Interviewer: The target is the DUF6843 domain-containing protein from Sphingobacterium.
Target sequence: MKYLFFISIILFMAGCTSKGEDVIYVLPHGYTGKVIILYGQESGARKAYEGSKRLYNITETGVLKTQFAVDYNYKLFPEVYYDNNGKRIKIPVVADLTEAENSRVVATLATTGKLYGADGNIEFEYSIFYVGTNEQIRRSSEEVAKIDLRHLVKE
Starting nanobody sequence: EVQLVESGGGLVQPGGSLRLSCTTSTSFFFGGDLGWYRQAPGKQRELVASINAFGSTYYADSMKGRFTISRDNARNTVFLEMNNLTTEDTAVYYCNAKLNRFFSGGKEYWGQGTQVTVSS

Folding the sequences together gives this model.
């Protein structure tokens, strides 16, 4: 009885989604393809903020290892920018690929996931989204299936 | 809206095999974490296997070596190959997708389930 309540309390606390932080993604100018965030990495980039918003500076490979823990913020609209020598250029964020214009560069198709270790415990969490035209995004998504996340974490 | 439809369940003898399929109507299936769960009568729903967007798999201990999860992004389908089935594998099997879209936040989707019965 006590252990069942204890399990229920843990699930309730883990399922609390009332808190969240807005996010800014800054990409290298002209980058298109996958954007992968690897969370909870001690060797990753230190936590950075712009005002109250998390600041993710994406590397030229489209991958960022970060000390931030994952944030399951489902109510917010992230901002995505290119950085052109200190000048930010906004990238439109769209909900689905079917709503994007064929030739326009957009940010879309965000997903958060988990990588499990051999022992069944969560090894780390990640997010992925895509930036580009419809064709660039489709091509990038086909290449993502070949990526070894554990290898990315060690780089 | 995301809808998950399982198929391939049925009646099989001990030692037999089944292949379950789960299909979605949406083209962004390739971006999510996909999984199979099962629930036997009177028991809690339990994870069987999962596969992420990058093809990395996880199996519950009792399924290792007998079950294989795979995905076909071109067909928006996730599979569960089940071999060397025993009566203890009798359950309703559910497809699960964990998607996190811009504007929608994190969402978890479940299929209606497909019955697998292992009996002589």
């Amino acid at each position: 009885m006590k252990y069942l309540f204890f399990i229920s309390i843990i699930l309730f606390m883990a399922g609390c989604t009332s808190k969240g932080e807005d996010v800014i993604y800054v990409l290298p100018h002209g980058y298109t393809g996958k954007v992968i965030i690897l969370y909870g990495q001690e060797s990753g980039a230190r936590k950075a903020y712009e005002g109250s918003k998390r600041l993710y500076n994406i590397t030229e490979t489209g991958v960022l290892k970060t000390q931030f823990a994952v944030d399951y913020n489902y109510k917010l609209f992230p901002e995505v920018y290119y950085d052109n020598n200190g000048k930010r250029i906004k990238i439109p964020v769209v909900a689905d690929l079917t709503e994007a214009e064929n030739s326009r560069v957009v940010a879309t198709l965000a997903t958060t996931g988990k990588l499990y270790g051999a022992d069944g415990n969560i090894e780390f969490e990640y997010s992925i989204f895509y930036v580009g035209t419809n064709e660039q995004i489709r091509r990038s998504s086909e290449e993502v299936a070949k990526i070894d996340l554990r290898h990315l974490v060690k780089e | 809206e995301v809808q998950l439809v399982e198929s391939g369940g049925g009646l099989v003898q001990p030692g037999g095999s089944l292949r379950l399929s789960c299909t979605t109507s949406t083209s962004f299936f390739f971006g999510g974490d996909l999984g199979w769960y099962r629930q036997a009568p009177g028991k809690q729903r339990e994870l069987v296997a999962s596969i992420n967007a990058f093809g990395s798999t996880y199996y519950a201990d009792s399924m290792k070596g007998r079950f294989t999860i795979s995905r076909d992004n071109a067909r928006n389908t996730v599979f569960l190959e089940m071999n060397n089935l025993t009566t203890e594998d009798t359950a309703v099997y559910y497809c699960n997708a964990k998607l996190n879209r811009f504007f929608s936040g994190g969402k978890e989707y479940w299929g209606q389930g497909t019955q697998v019965t292992v009996s002589s």
All structures and binding effects discussed here come from computer predictions; none has been measured.

Interviewer: Counting residues straight along each chain, the first mutant is R101L, in CDR3. What does the old residue do?

Designer: Arg101 only grazes the target's Ala110. R101L is predicted to stabilize the complex, so it is carried forward. Leu101 pairs backbone to backbone with Ala110 and packs against Thr111 and Thr112. A nonpolar side chain probably suits this spot better than a charged one, though the whole pose also shifts.

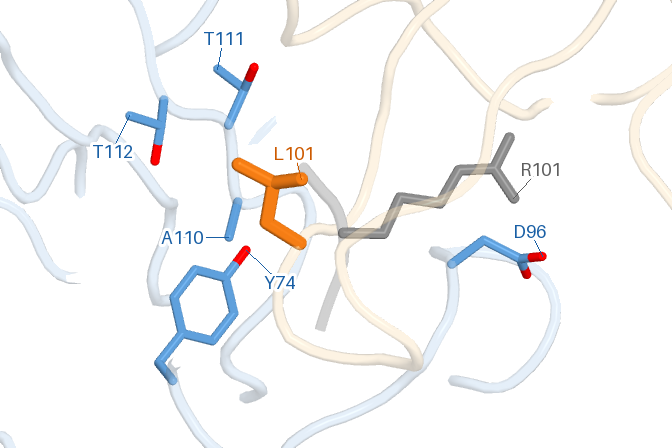
R101L, with the old side chain in gray, the new one in orange and target residues including Ala110, Thr111 and Thr112 in blue. These views use one predicted model apiece and draw its polar contacts as dashes; the text goes by what most predictions agree on, which may be fewer bonds.

Interviewer: Next comes Y58I/L99I/F102Q, one substitution in CDR2 and two in CDR3. What is there beforehand?

Designer: Tyr58 has no steady contact and Leu99 just brushes Ala110. Phe102 does more, packing on the target's Pro78, Val93, Ala107, Thr108, Ala110 and Phe129. The trio is predicted to stabilize the complex and becomes the running best. Gln102 now hydrogen-bonds to Tyr25 and Tyr74 and pairs through its backbone with Ala110, while Ile58 and Ile99 add little. The polar glutamine may suit those tyrosines, but the pose moves and no substitution can be credited alone.

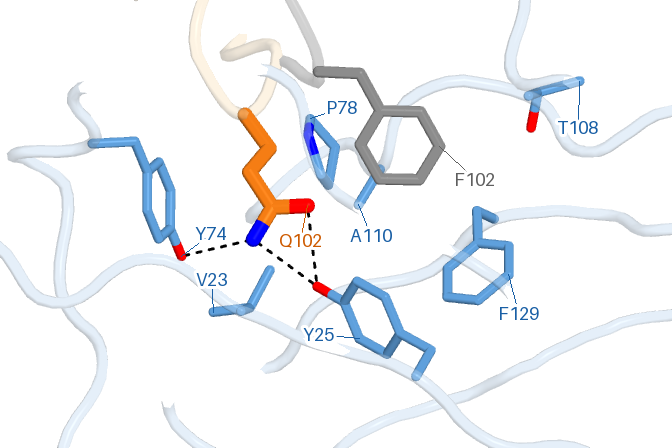
F102Q, drawn with target residues including Tyr25, Tyr74, Pro78, Ala110 and Phe129.

Interviewer: Then F28I/F54Y/F103A, with one substitution in each CDR. What do the three phenylalanines touch?

Designer: Phe28 lightly meets Ala95 and Asp96. Phe54 sits among the target's Ile36, Tyr126, Ile128, Val144, Ile147 and Leu149, and Phe103 packs on Tyr74, Lys75, Leu76 and Phe77. This mutant is predicted to destabilize the complex strongly, and the running best stands. The modelling settles on no reliable pose, so there are no new contacts to read. Losing aromatic bulk at 103 may contribute, but the three changes can't be separated.

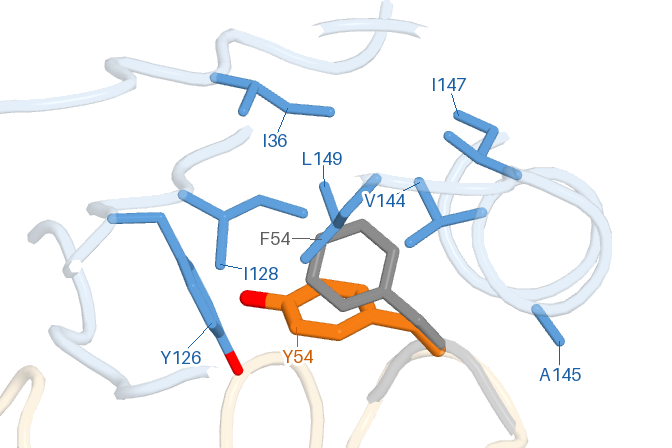
F54Y, with the variant laid onto the earlier design's pose, near target residues Ile36, Tyr126, Ile128, Val144 and Leu149.

Interviewer: What about F30I/Q102P, in CDR1 and CDR3?

Designer: Phe30 packs on the target's Ile137, Arg138 and Ser141, and Gln102 has the tyrosine hydrogen bonds just described. Stability is predicted to stay about level, so neither substitution is kept. Ile30 moves to Tyr130, while Pro102 keeps only packing on Tyr74. Proline can't replace glutamine's side-chain hydrogen bonds; new ones elsewhere, such as from Asn100 to the backbone of Thr112, may compensate in the shifted pose.

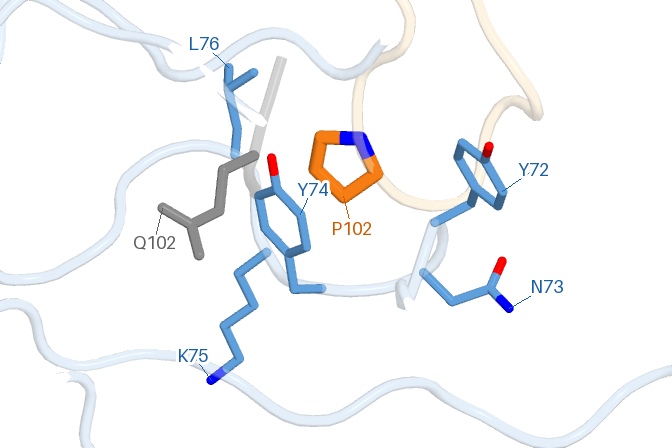
Q102P, with the old binder laid onto the new pose, near target residues Tyr72, Tyr74 and Leu76.

Interviewer: F54L in CDR2 is a single substitution. What happens to that phenylalanine's neighborhood?

Designer: Phe54 still reaches the whole group from Ile36 to Leu149. Replacing it is predicted to destabilize the complex, and the mutant is dropped. Leu54 keeps packing only on Tyr126 and Leu149. The likely reason is size: leucine fills less of this largely nonpolar pocket.

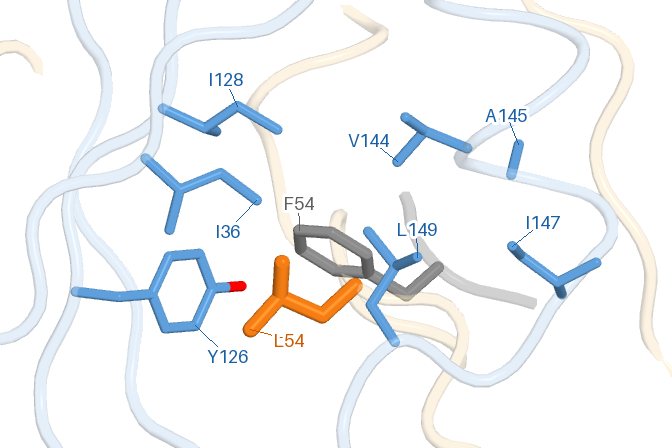
F54L, shown with target residues Ile36, Tyr126, Ile128, Val144, Ile147 and Leu149.

Interviewer: Now F30I/S104L, in CDR1 and CDR3.

Designer: Phe30 is on Ile137, Arg138 and Ser141, whereas Ser104 barely meets Leu109. Together, the substitutions are predicted to stabilize the complex, and both are carried forward. Ile30 packs on Tyr130 and Ser141, and Leu104 packs on Leu109. Leucine against leucine is a plausible nonpolar match, but the pair doesn't show which change matters more.

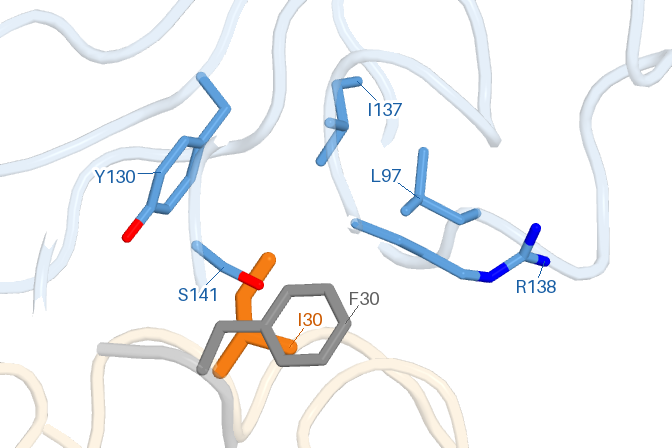
F30I, shown with target residues Leu97, Tyr130, Ile137, Arg138 and Ser141.

Interviewer: The next mutant is S27A/G31R/L101R, two substitutions in CDR1 and one in CDR3. What is at stake?

Designer: Ser27 hydrogen-bonds to Asp96 and to the backbone of Leu97, and packs on Leu97. Gly31 makes a backbone hydrogen bond to Thr111, and Leu101 packs on Leu109. A strong loss is forecast: the mutant is predicted to destabilize the complex, and the running best stays. Ala27 and Arg31 find no steady partners, and Arg101 only skims Ala95, Asp96, Ala110 and Thr111. Arginine again looks poorly suited to position 101, though its share of the loss is unknown.

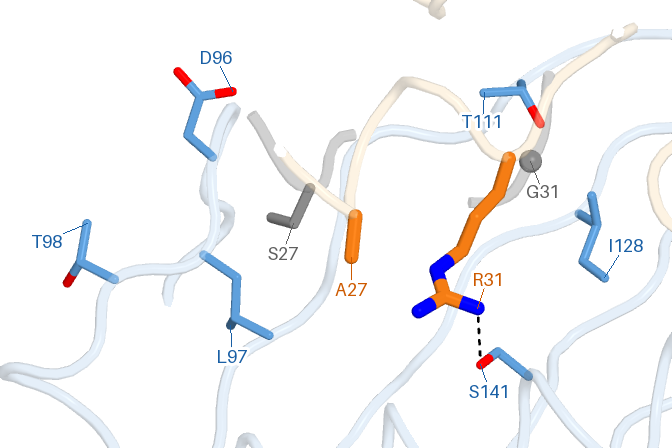
S27A and G31R, shown with target residues Asp96, Leu97, Thr111, Ile128 and Ser141.

Interviewer: And F28L/F54L/F103L, three phenylalanines to leucine?

Designer: Phe28 grazes Ala95, Phe54 fills its pocket, and Phe103 lies along Tyr74, Lys75, Leu76 and Phe77. This mutant, too, is predicted to destabilize the complex by a large margin, and it is set aside. Leu103 keeps the same neighbors and Leu28 still only grazes, but Leu54 loses Ile36 and Ile147. The smaller side chain at 54 probably contributes, in line with F54L alone.

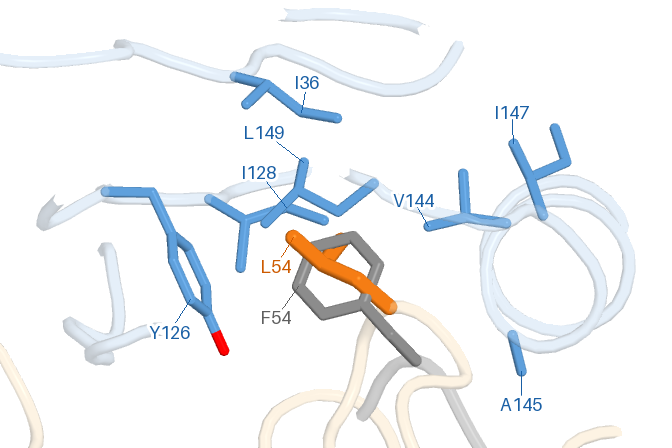
F54L in the triple mutant, shown with target residues Ile36, Tyr126, Ile128, Val144 and Leu149.

Interviewer: S27H/F54D changes CDR1 and CDR2. Which contacts are exposed to that?

Designer: Those of Ser27 with Asp96 and Leu97, and the Phe54 pocket. The pair is predicted to destabilize the complex strongly, so nothing is adopted. His27 merely grazes Ser141, and Asp54 packs on Leu115 in a shifted pose. A charged aspartate is a poor substitute for phenylalanine among nonpolar residues, which may explain part of the loss.

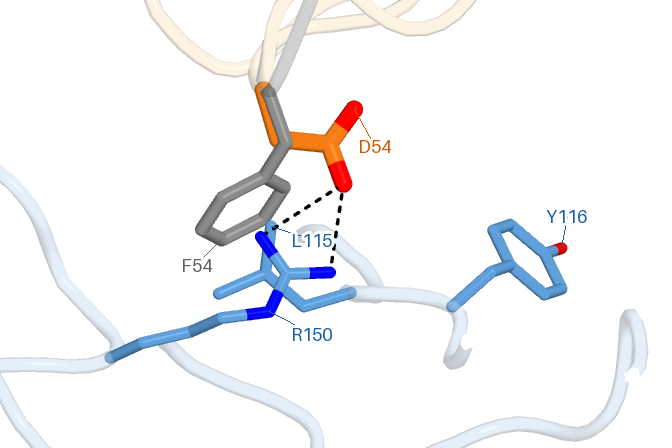
F54D, with the old binder laid onto the new pose, near target residues Leu115, Tyr116 and Arg150.

Interviewer: N100D/F103Y stays within CDR3. What do these residues do first?

Designer: Asn100 packs on Tyr72, and both its backbone and side chain hydrogen-bond to Thr112. Phe103 packs on the stretch from Tyr74 to Phe77. The prediction shows no clear change in stability, so the running best remains. Asp100 keeps only the backbone pairing, while Tyr103 still packs on Lys75, Leu76 and Phe77. Tyrosine keeps the aromatic ring, which may be why position 103 changes so little.

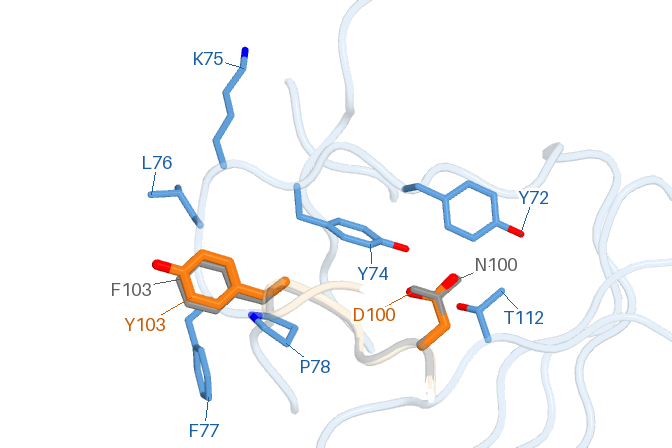
N100D and F103Y, shown with target residues Tyr72, Lys75, Leu76, Phe77 and Thr112.

Interviewer: How about I30L/G55E, in CDR1 and CDR2?

Designer: Ile30 packs on Tyr130 and Ser141, and Gly55 brushes Ala145. This mutant is predicted to leave the complex about as stable as before, and it isn't adopted. Leu30 keeps both neighbors, and Glu55 packs on Ala145. Leucine and isoleucine are similar in size and greasiness, so an even result at 30 is unsurprising.

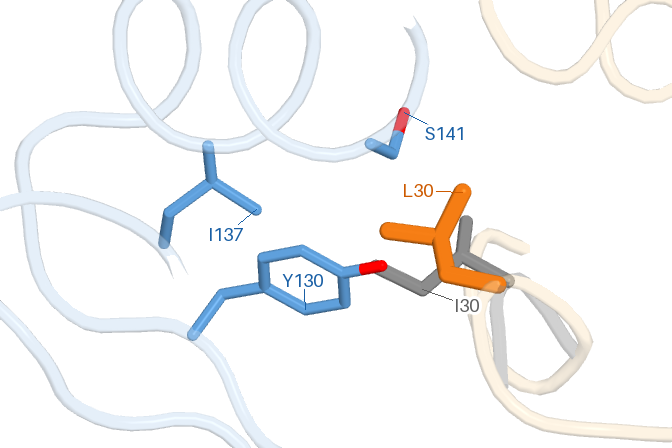
I30L, shown with target residues Tyr130, Ile137 and Ser141.

Interviewer: T26V/F103Y/L104D puts one substitution in CDR1 and two in CDR3. What are the starting contacts?

Designer: Thr26 hydrogen-bonds to Asp96, Phe103 packs on Tyr74 through Phe77, and Leu104 packs on Leu109. The trio is predicted to destabilize the complex and is rejected. Val26 has no steady contact, Tyr103 packs on Leu76, Phe77, Pro78 and Leu109, and Asp104 only skims Tyr74. A charged residue in place of Leu104 is a likely contributor, but not an isolated one.

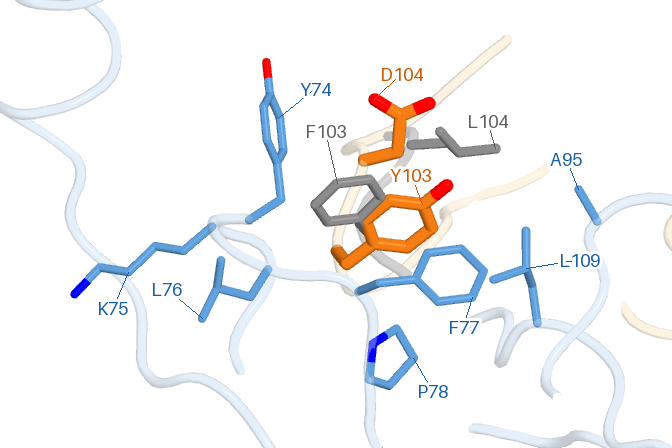
F103Y and L104D, shown with target residues Tyr74, Leu76, Phe77, Pro78 and Leu109.

Interviewer: Then F28Y/N100F/F103L, one substitution in CDR1 and two in CDR3.

Designer: Phe28 lightly touches Ala95, Asn100 has its Tyr72 and Thr112 contacts, and Phe103 covers Tyr74 to Phe77. Here the complex is predicted to be destabilized, so the running best holds. Tyr28 actually gains packing on Ala95 and Asp96, and Leu103 keeps its neighbors. Phe100 loses the side-chain hydrogen bond to Thr112, but so does Asp100 without a clear penalty. The contacts don't really explain this result.

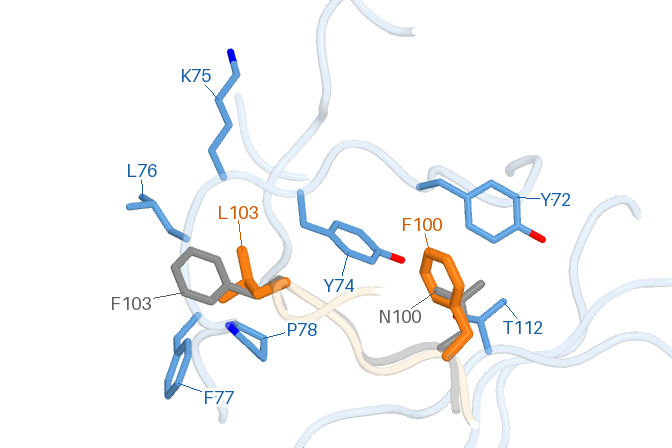
N100F and F103L, shown with target residues Tyr72, Tyr74, Leu76, Phe77 and Thr112.

Interviewer: I30M/G31Y/N52V alters two CDR1 residues and one in CDR2. What do they hold?

Designer: Ile30 packs on Tyr130 and Ser141, Gly31 makes its backbone hydrogen bond to Thr111, and Asn52 brushes Tyr126. The trio is predicted to destabilize the complex strongly and goes no further. Tyr31 packs on Thr111, Tyr130 and Ser141, but Met30 and Val52 have no steady contact. Losing the nonpolar packing of Ile30 may hurt, though the three effects remain tangled.

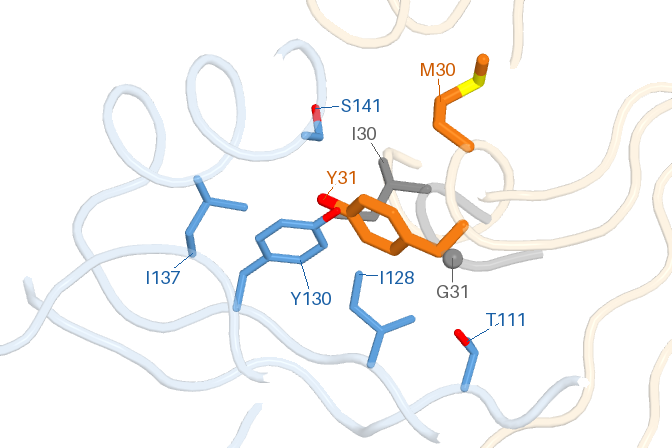
I30M and G31Y, shown with target residues Thr111, Tyr130, Ile137 and Ser141.

Interviewer: S27A now comes on its own, in CDR1. What does the serine contribute?

Designer: It hydrogen-bonds to Asp96 and to the backbone of Leu97, and packs on Leu97. Even so, the substitution is predicted to make no clear difference to stability, and serine stays. Ala27 keeps the Leu97 packing but none of the hydrogen bonds. Those bonds may add little overall, or a new one from the binder's Asn76 to Arg138 may offset them.

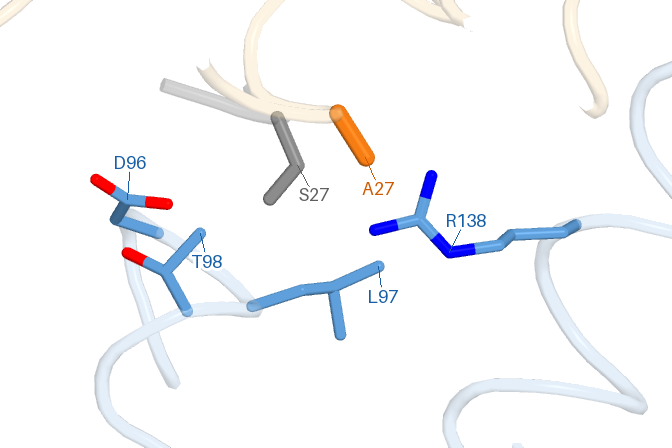
S27A, shown with target residues Asp96, Leu97 and Arg138.

Interviewer: A53P/S56D sits in CDR2. What do the old residues touch?

Designer: Ala53 skims Val144 and Ala145, and Ser56 has no steady contact. The pair is predicted to stabilize the complex, so both substitutions join the running best. Asp56 forms a salt bridge with Arg150 and packs on Leu115, while Pro53 still only skims its neighbors. Opposite charges at 56 offer the likeliest reason, though A53P isn't tested separately.

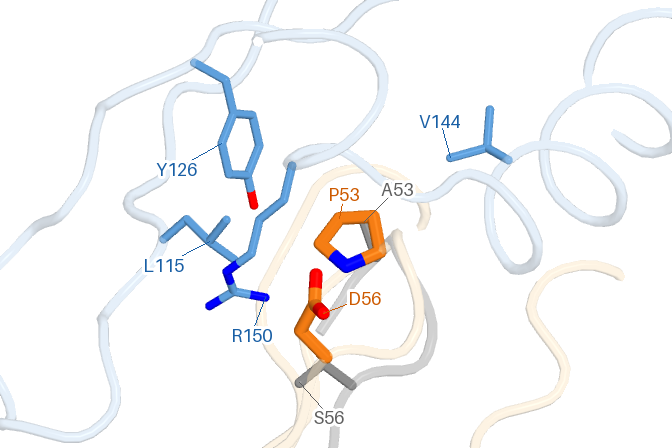
A53P and S56D, shown with target residues Leu115, Tyr126, Val144 and Arg150.

Interviewer: Next is G32M/G55S, in CDR1 and CDR2.

Designer: Gly32 grazes Thr111 and Gly55 grazes Ala145. With both changed, the complex is predicted to be stabilized, and the two are carried forward. Ser55 hydrogen-bonds to the backbone of Ala145, whereas Met32 has no steady contact. The small polar serine may help, even as hydrogen bonds from Thr26 and Gly31 disappear.

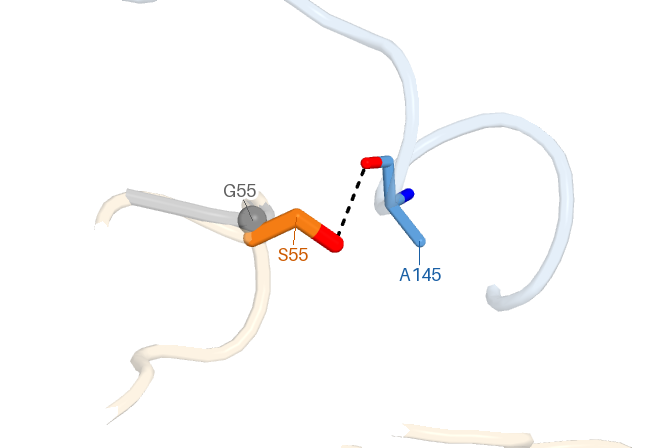
G55S, shown with target residue Ala145.

Interviewer: And F28L/G31L/F103G, two substitutions in CDR1 and one in CDR3?

Designer: Phe28 packs on Ala95, Gly31 barely meets Thr111, and Phe103 packs on Lys75, Leu76 and Phe77. This trio is predicted to stabilize the complex, and all three are kept. Leu31 packs on Thr111, Ile128 and Tyr130. Leu28 and Gly103 touch the target only lightly, but Leu104 now also packs on Phe77. The added nonpolar contact at 31 is a plausible reason, not a proven one.

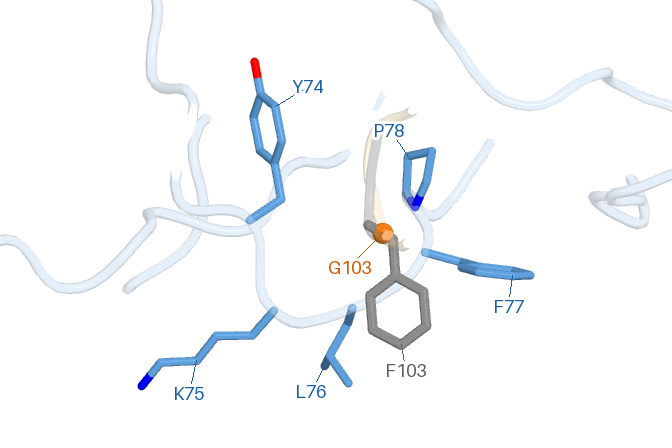
F103G, shown with target residues Tyr74, Lys75, Leu76, Phe77 and Pro78.

Interviewer: Which design is the overall best?

Designer: That last mutant, with every substitution carried forward. It is predicted to be far more stable in complex than the starting nanobody.
Best design sequence: EVQLVESGGGLVQPGGSLRLSCTTSTSLFILMDLGWYRQAPGKQRELVASINPFSDTIYADSMKGRFTISRDNARNTVFLEMNNLTTEDTAVYYCNAKINLQGLGGKEYWGQGTQVTVSS

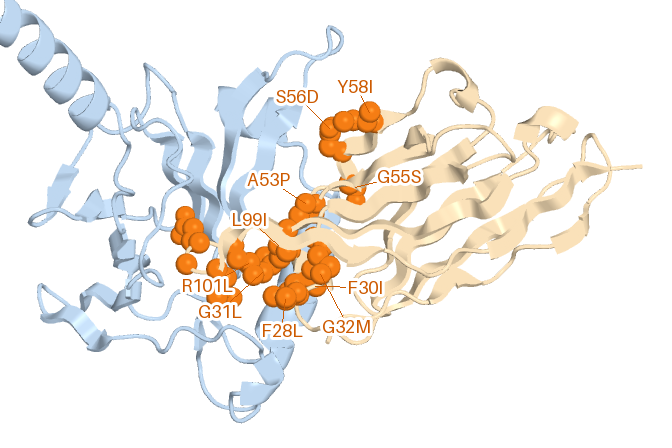
The whole complex, with the target in pale blue, the binder in pale orange and side chains that differ from the start as orange spheres.

Interviewer: So what does this target want from a binder?

Designer: The predictions favor a large aromatic side chain at 54, for the pocket lined by Ile36, Tyr126, Ile128, Val144, Ile147 and Leu149. Phenylalanine is the best supported: leucine alone does worse, while tyrosine and aspartate fail only in company. Position 101 favors a nonpolar leucine over arginine, and 104 probably does well with leucine facing Leu109 and Phe77. In CDR1, isoleucine or leucine suits 30, beside Tyr130, and leucine looks promising at 31.

Polar groups pay where they have partners: an acid at 56 for Arg150, probably serine at 55 for the backbone of Ala145, and perhaps glutamine at 102 for Tyr25 and Tyr74, although proline there, alongside F30I, comes out even. Serine at 27 looks optional, since alanine alone changes little.

Position 103 stays unresolved, because glycine appears in a favorable trio and alanine in a very poor one. What the predictions advise against is shrinking or charging residue 54, putting arginine at 101 and, more tentatively, placing an acid at 104.